The target is a gamma-glutamylcyclotransferase AIG2-like domain-containing protein from Bordetella.

Target sequence: MDTYVFVYGTLRRGEINDLAAAAARAGLPAPEYAGAAQLRGRLYDFGDWPGLLPDPDGLPVTGDVYRIDPALLPMMDAIEEYDPAGGSCFVRRRLRLAVAGRELDCYYYPIDPAHIGDAIRTEATDWITHRKSRQG

Starting nanobody, numbered sequentially along the chain: QVQLQESGGGLVQAGGSLRLSCAASGSTRGLVDTGWYRQAPGKQRELVAHSIYGVKTDYADSVKGRFTISRDNAKNTVYLQMNSLKPEDTAVYYCNAINRLGVDEERHYWGQGTQVTVSS

Structure prediction before any mutation:
């Protein structure tokens, strides 16, 4: 079974935790780009990283889908600080996404609603564009 | 700002063990790499152990099989377990942590060091 991940924030190409760069640093197999995808939701701005809350009534948030060796999942959990025992701000979940004309089951790391706190809900649909346009 | 404070150094006989601790405080979110370095008098600082994303560890050849790096995220503490110590392990040991500030930009944090002395 192939393993897919959807990344919408700092793990995207050119962002601070670029998935390919992180895999290379960890000595893990390179991810393979599968295509762009959109997930309807609310994008929150935490300053240096985003949090996505899925919402069928939300805006179409852009991200990238990669096929990965499953060995990358512990690394991605560490980067996202996911705690499977509970209490973490970001959690690993699954969803089906349309990618390049195919339906793929993907892991992704939405924010836990309990940890949104005072983060600013944005009208953004693309973290990279939002980050670059943001003053300050 | 991140502050690192080492502890656990001291005098030990050859063949003995010590566990070094490095407590991190301040803005510790985003620290992705941690490590231990050492410097003997008159020598350059050298890598001892490095943990990358908590999933890959690298050790200097001279300590492989004897030293183990580990981390307790709940306590923001990094450990170096040192077994089968030898006189050549005598050095000041420094904790290191790395925070990435951008794709090509990173900031290194260092502790003040803890002395390890191994007598024969």
């Amino acid at each position: 079974m192939d393993t897919y991940v959807f990344v919408y924030g700092t793990l995207r190409r050119g962002e601070i935790n670029d998935l390919a760069a992180a895999a290379a640093r960890a000595g893990l197999p390179a991810p393979e780009y599968a295509g762009a995808a959109q997930l309807r939701g609310r994008l929150y701005d935490f300053g240096d990283w985003p949090g996505l809350l899925p919402d069928p009534d939300g805006l179409p948030v852009t991200g990238d889908v990669y096929r990965i060796d499953p060995a990358l999942l512990p690394m991605m959990d560490a980067i996202e600080e996911y705690d499977p025992a509970g209490g973490s701000c970001f959690v690993r979940r699954r969803l089906r996404l349309a990618v390049a004309g195919r339906e793929l089951d993907c892991y992704y790391y939405p924010i836990d609603p309990a940890h949104i706190g005072d983060a600013i809900r944005t009208e953004a649909t693309d973290w990279i564009t939002h980050r670059k346009s943001r003053q300050g | 700002q991140v502050q690192l404070q080492e502890s656990g150094g001291g005098l030990v006989q050859a063949g003995g063990s010590l566990r070094l601790s490095c407590a991190a405080s301040g803005s510790t979110r985003g620290l992705v790499d941690t490590g231990w370095y050492r410097q003997a008098p008159g020598k350059q600082r050298e890598l001892v152990a490095h943990s990358i994303y908590g999933v890959k560890t690298d050790y200097a050849d001279s300590v492989k099989g004897r030293f183990t790096i580990s981390r307790d995220n709940a306590k923001n503490t990094v450990y170096l377990q040192m077994n089968s110590l030898k006189p050549e392990d005598t050095a000041v040991y420094y904790c290191n942590a790395i925070n990435r500030l951008g794709v090509d930009e990173e900031r290194h944090y260092w502790g003040q060091g803890t002395q390890v002395t191994v007598s024969s």

All structures and effects described here were computed by comparing models of the complex, and none was measured.

The first variant made the edit Y53H in the nanobody's CDR2, where the tyrosine lay against the target's A22, R25, M75 and I79. Predicted affinity fell sharply, and the starting design remained the reference. The model could no longer place the nanobody reliably. Histidine is smaller and more polar than tyrosine, so it probably made a poor cover for this largely greasy patch between helices.

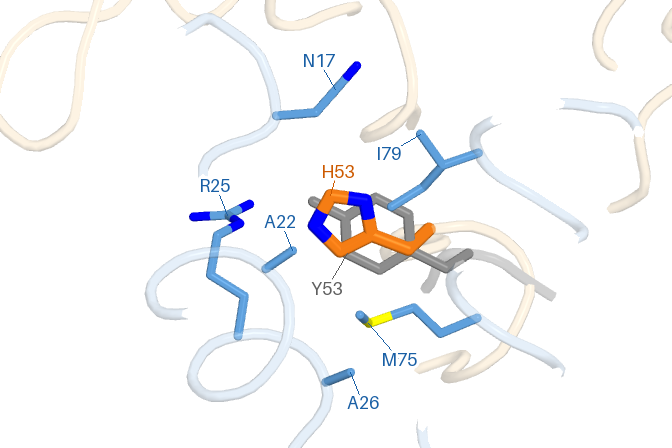
Y53H near the target's A22, R25, M75 and I79, with the old side chain in gray, the new one in orange and target residues in blue. These views use one predicted model apiece and draw its polar contacts as dashes; the description keeps to bonds found in a majority of the models.

G102I gave a side chain to a CDR3 glycine that only grazed the target's I16. Predicted affinity was essentially unchanged, and the edit was not kept. The isoleucine brushed I16 and D48 on the target, apparently without burying enough surface to matter.

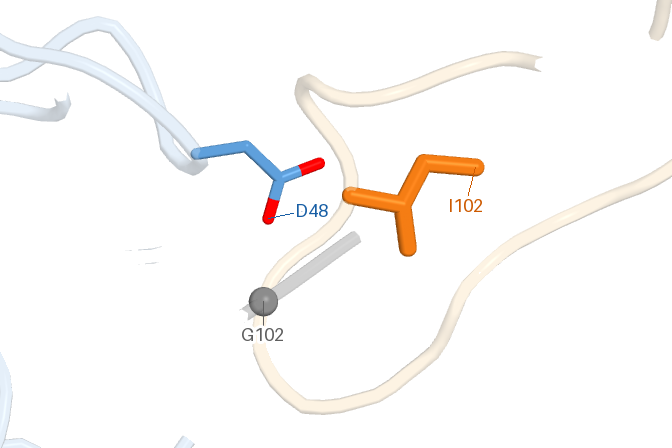
G102I beside the target's D48, with the old binder laid onto the new pose.

Also in CDR3, R100K replaced an arginine that sat close to another positive charge, the target's R25. Predicted affinity rose, and this variant became the reference. The lysine lightly touched the target's I16, and the close approach of like charges was no longer seen. CDR1 also gained hydrogen bonds: T28 to the target's E81, the R29 backbone to its N17, and R29 to the backbone of its I79. Trading the broad guanidinium group for a compact amine may have eased repulsion and let the loops settle.

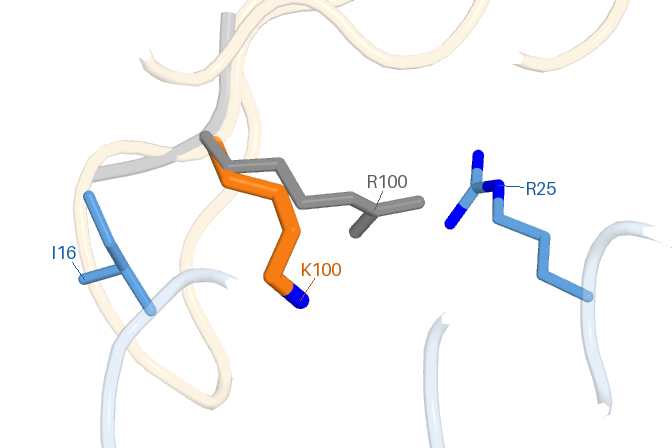
R100K with the target's I16 and R25.

The next variant was G30R+I52A+Y53L. In CDR1, G30 skimmed the target's N17, while in CDR2, I52 rested on the target's R25 and A26, and Y53 on its A22, M75 and I79. The result was a far lower predicted affinity, and the reference stood. No dependable binding position emerged. Shrinking two neighboring CDR2 side chains plausibly removed much of the nonpolar contact, though the added arginine could also have contributed.

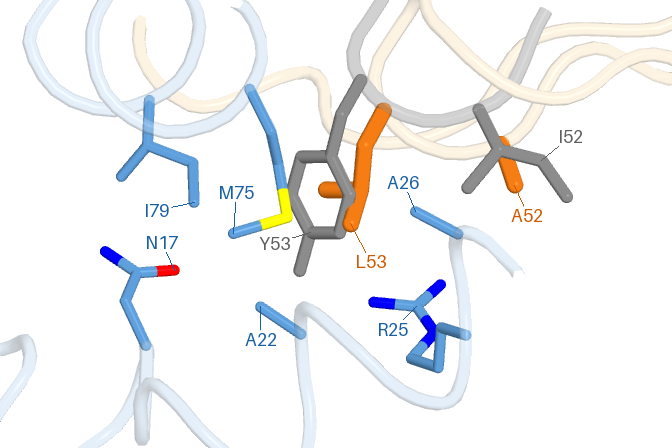
Y53L and I52A near the target's A22, R25, A26, M75 and I79.

D33E+G102S lengthened a CDR1 aspartate that formed a salt bridge with the target's R25, and put serine in place of the glycine near the target's I16. The pair gave a higher predicted affinity and was carried forward. E33 kept the salt bridge and now also lay against R25, perhaps thanks to its extra methylene group. S102 still only grazed I16, but its neighbor V103 gained contact with the target's E15. Either edit, or both, could have been responsible.

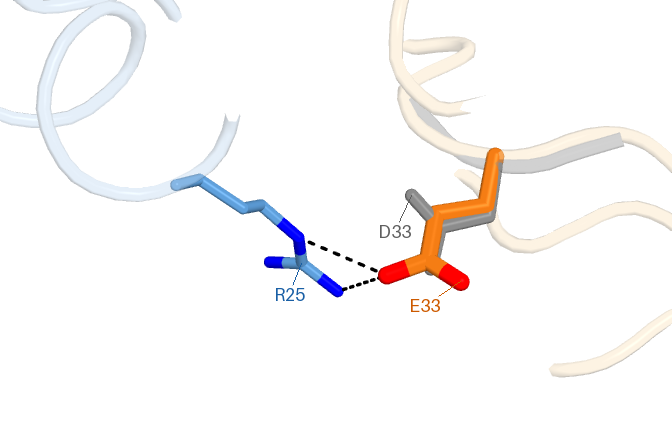
D33E with the target's R25.

E105K reversed the charge of a CDR3 residue that had no lasting contact with the target. Predicted affinity held level, so the reference stayed. The lysine found no steady partner either, which suggests that charge mattered little this far from the target's surface.

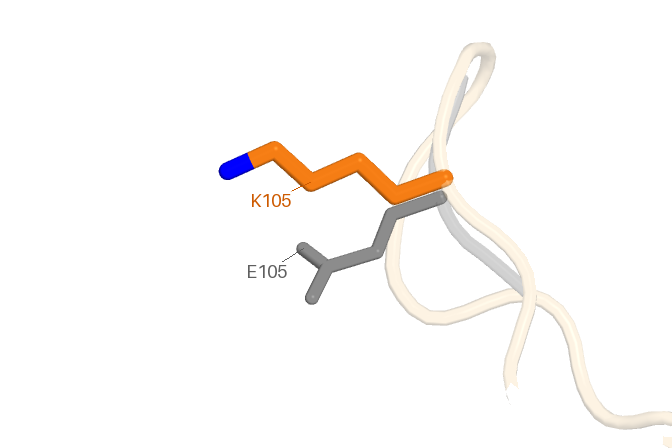
E105K, with no target residue close enough to be drawn.

E33D+S102G+E105K combined that charge reversal with a return to the starting residues at 33 and 102. In the reference, E33 lay against the target's R25 and paired with its charge, S102 brushed the target's I16, and E105 made no steady contact. Predicted affinity dropped steeply, and the variant was discarded. D33 hardly reached R25, G102 lost touch with the target, and the binder's R29 moved its hydrogen bond from the backbone of the target's I79 to that of E80. Since E105K alone had been neutral, the two reversions were the likelier cause.

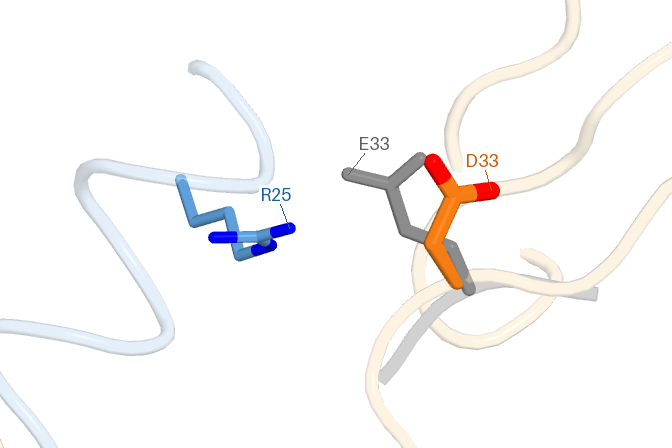
E33D with the target's R25.

V32L+E33F+V103F introduced larger nonpolar side chains in CDR1 and CDR3. V32 and E33 had both leaned on the target's R25, the latter with its salt bridge, and V103 had met the target's G14 and E15. Predicted affinity was higher, making this the new reference. L32 now reached the target's A78 and I79, F33 lay against R25, and F103 extended its coverage to the target's D18. Along with the salt bridge from position 33, the binder lost the T28 hydrogen bond to E81, the R29 backbone bond to N17 and the I52 contact with A26. Broader packing seems to have outweighed those losses, though no single edit can be credited. An arginine offers a flat, positively charged face that can suit an aromatic ring as well as an acid.

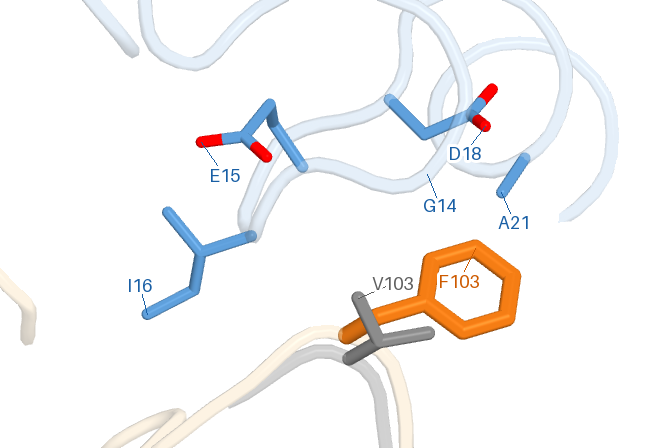
V103F with the target's G14, E15, I16, D18 and A21.

Y53I+E106D changed the tyrosine covering the target's A22, M75 and I79, and shortened a CDR3 glutamate that formed a salt bridge with the target's R25. Predicted affinity came out much lower, and neither edit was retained. The model gave no trustworthy arrangement of the complex. Isoleucine is greasy but lacks a ring's breadth, and aspartate may have fallen short of R25, so both changes were plausible causes.

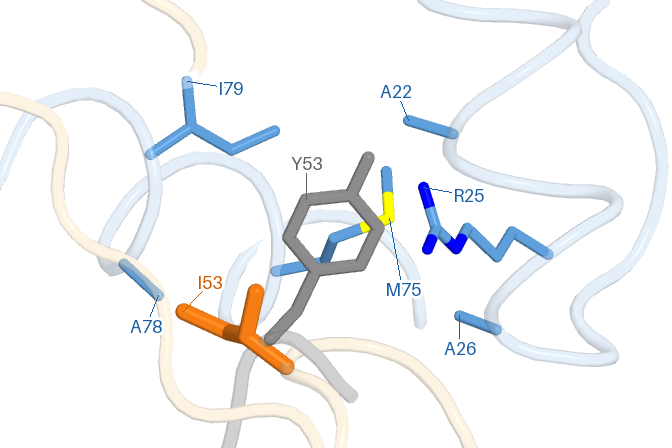
Y53I near the target's A22, R25, M75 and I79, with the variant laid onto the earlier design's pose.

L32Y+S102Y placed tyrosines where the leucine met the target's A78 and I79 and where the serine skimmed its I16. There was no real change in predicted affinity, and the reference was kept. The nanobody shifted, with Y32 resting on the target's R25, and Y102 lying against its E15, I16 and R131 while hydrogen bonding to E15 and R131. The binder's S27, T28 and R29 gained hydrogen bonds to the target's D48, E81 and N17, respectively. However, F33 came away from R25, K100 from I16 and F103 from G14, so gains and losses apparently canceled.

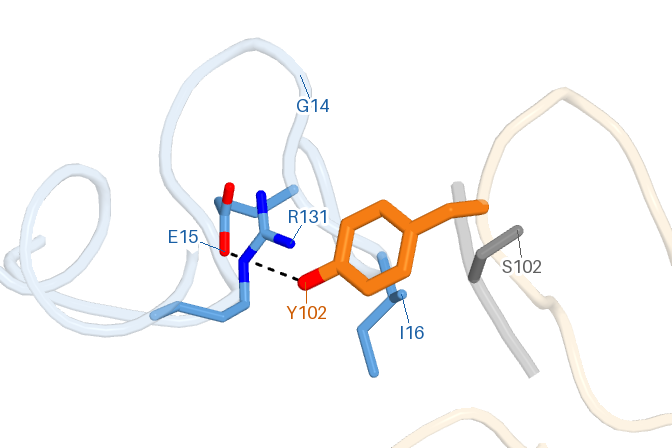
S102Y with the target's G14, E15, I16 and R131.

In L32I+Y53I, both edits fell on residues touching the target's I79, with L32 also contacting its A78 and Y53 its A22 and M75. A large fall in predicted affinity left the reference in place. The nanobody moved: I32 met the target's M75, A78 and I79, while I53 met only A78. F33 gained the target's A22 and A26, and S27 bonded to its D48, but CDR2 lost the contacts of I52 with R25, V55 with P74 and K56 with A26. This was consistent with the tyrosine holding CDR2 in position, although L32I may have played a part.

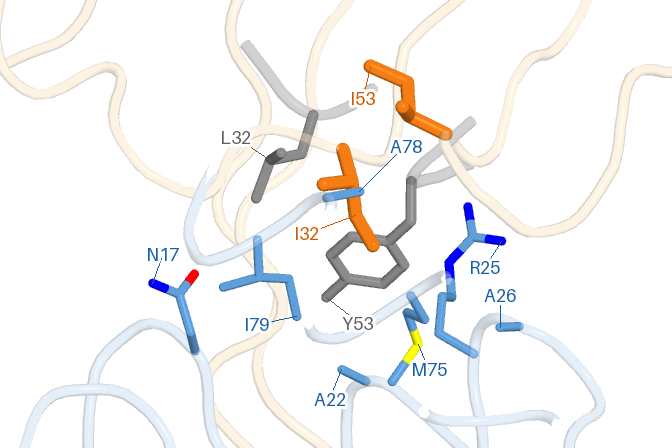
Y53I and L32I with the target's A22, M75, A78 and I79.

I52T+K56L altered two CDR2 residues that rested on the target's R25 and A26, respectively. Predicted affinity was lower, and the edits were dropped. Both new side chains kept the same partners, so the contacts did not explain the decline. The smaller, more polar threonine may have covered the arginine's hydrocarbon stem less well.

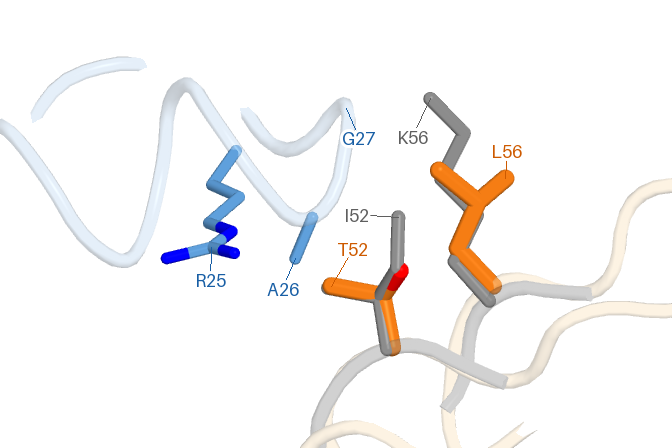
K56L and I52T with the target's R25, A26 and G27.

L32V+S102G restored two starting residues, replacing the leucine on the target's A78 and I79 and the serine at the edge of its I16. This gave a far lower predicted affinity, and the reference did not change. The nanobody's position became uncertain. Valine may have been too short to reach the helix, and glycine may have loosened CDR3, but their effects could not be separated.

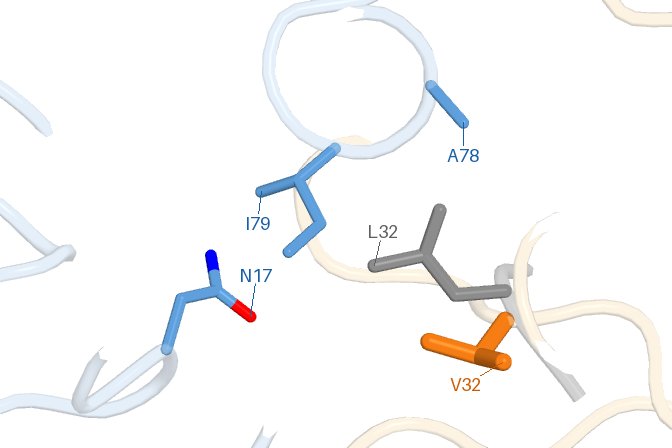
L32V near the target's N17, A78 and I79.

F33D+K100N+S102L edited the phenylalanine against the target's R25, the lysine that lay on its I16 and had R25's like charge nearby again, and the serine grazing I16. Predicted affinity declined heavily, and the variant was set aside. D33 formed a salt bridge with R25, while N100 only brushed the target's I16 and N17, and L102 its I16 and D48. L101 gained contact with the target's W49, but F103 lost G14 and D18, and E106 lost its bridge to R25. In effect one salt bridge had replaced another while packing thinned, which probably accounted for the decline.

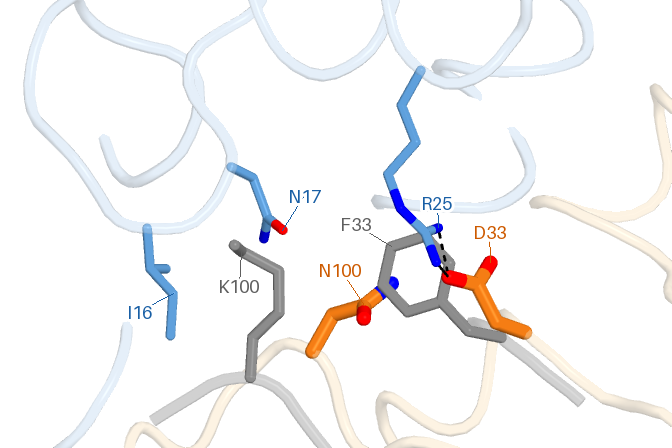
K100N and F33D with the target's I16, N17 and R25.

I52M+Y53W+F103L changed the isoleucine on the target's R25, the tyrosine on its A22, M75 and I79, and the phenylalanine over its G14, E15 and D18. Predicted affinity was much lower, and the reference remained. The model did not settle on a convincing complex. Tryptophan may have been too bulky for a site that suited tyrosine's shape, though the other edits could have cost contact too.

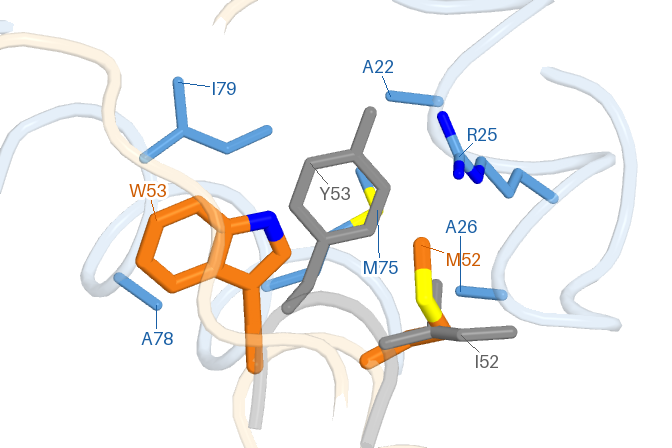
Y53W and I52M near the target's A22, R25, A26, M75 and I79.

The best design overall was the reference established by V32L+E33F+V103F. Relative to the start it carried V32L+D33F+R100K+G102S+V103F, with a far higher predicted affinity and a confidently modelled interface.

Final sequence: QVQLQESGGGLVQAGGSLRLSCAASGSTRGLLFTGWYRQAPGKQRELVAHSIYGVKTDYADSVKGRFTISRDNAKNTVYLQMNSLKPEDTAVYYCNAINKLSFDEERHYWGQGTQVTVSS

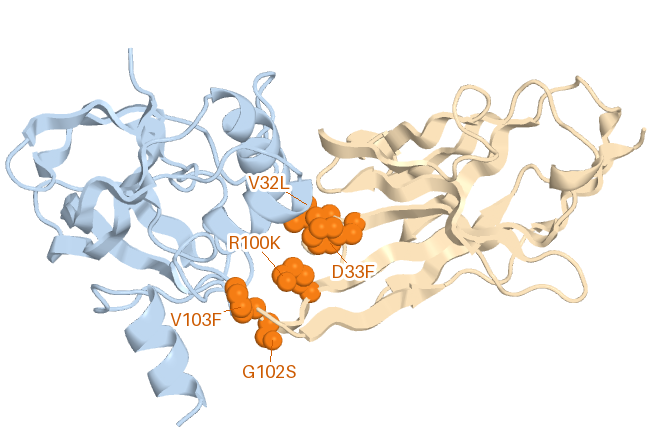
The final complex, with the target in pale blue, the binder in pale orange and side chains that differ from the start as orange spheres.

The predictions favored a binder that covered the target's helical patch of A22, M75, A78 and I79 with well-fitted side chains. Tyrosine at binder position 53 appeared central, since every variant replacing it fared far worse, although only histidine was tested alone. Beside it, L32 reached A78 and I79, and V55 covered P74 and M75. The target's R25 was best served by a mixture of packing from the binder's F33 and I52 and a salt bridge from E106, with lysine preferred to arginine at nearby position 100. Around the edges, the binder's R29 met the target's W49 and E81, K56 rested on A26, and F103 spread over the loop at G14, E15 and D18.

Binder position 105 tolerated a charge reversal, and 102 accepted larger side chains without a clear gain. The predictions argued against replacing Y53 and, less firmly because the edits came in combinations, against shrinking the side chains at 32, 33 and 52 or returning 102 to glycine. Extra hydrogen bonds or salt bridges brought no predicted benefit when packing was lost in exchange.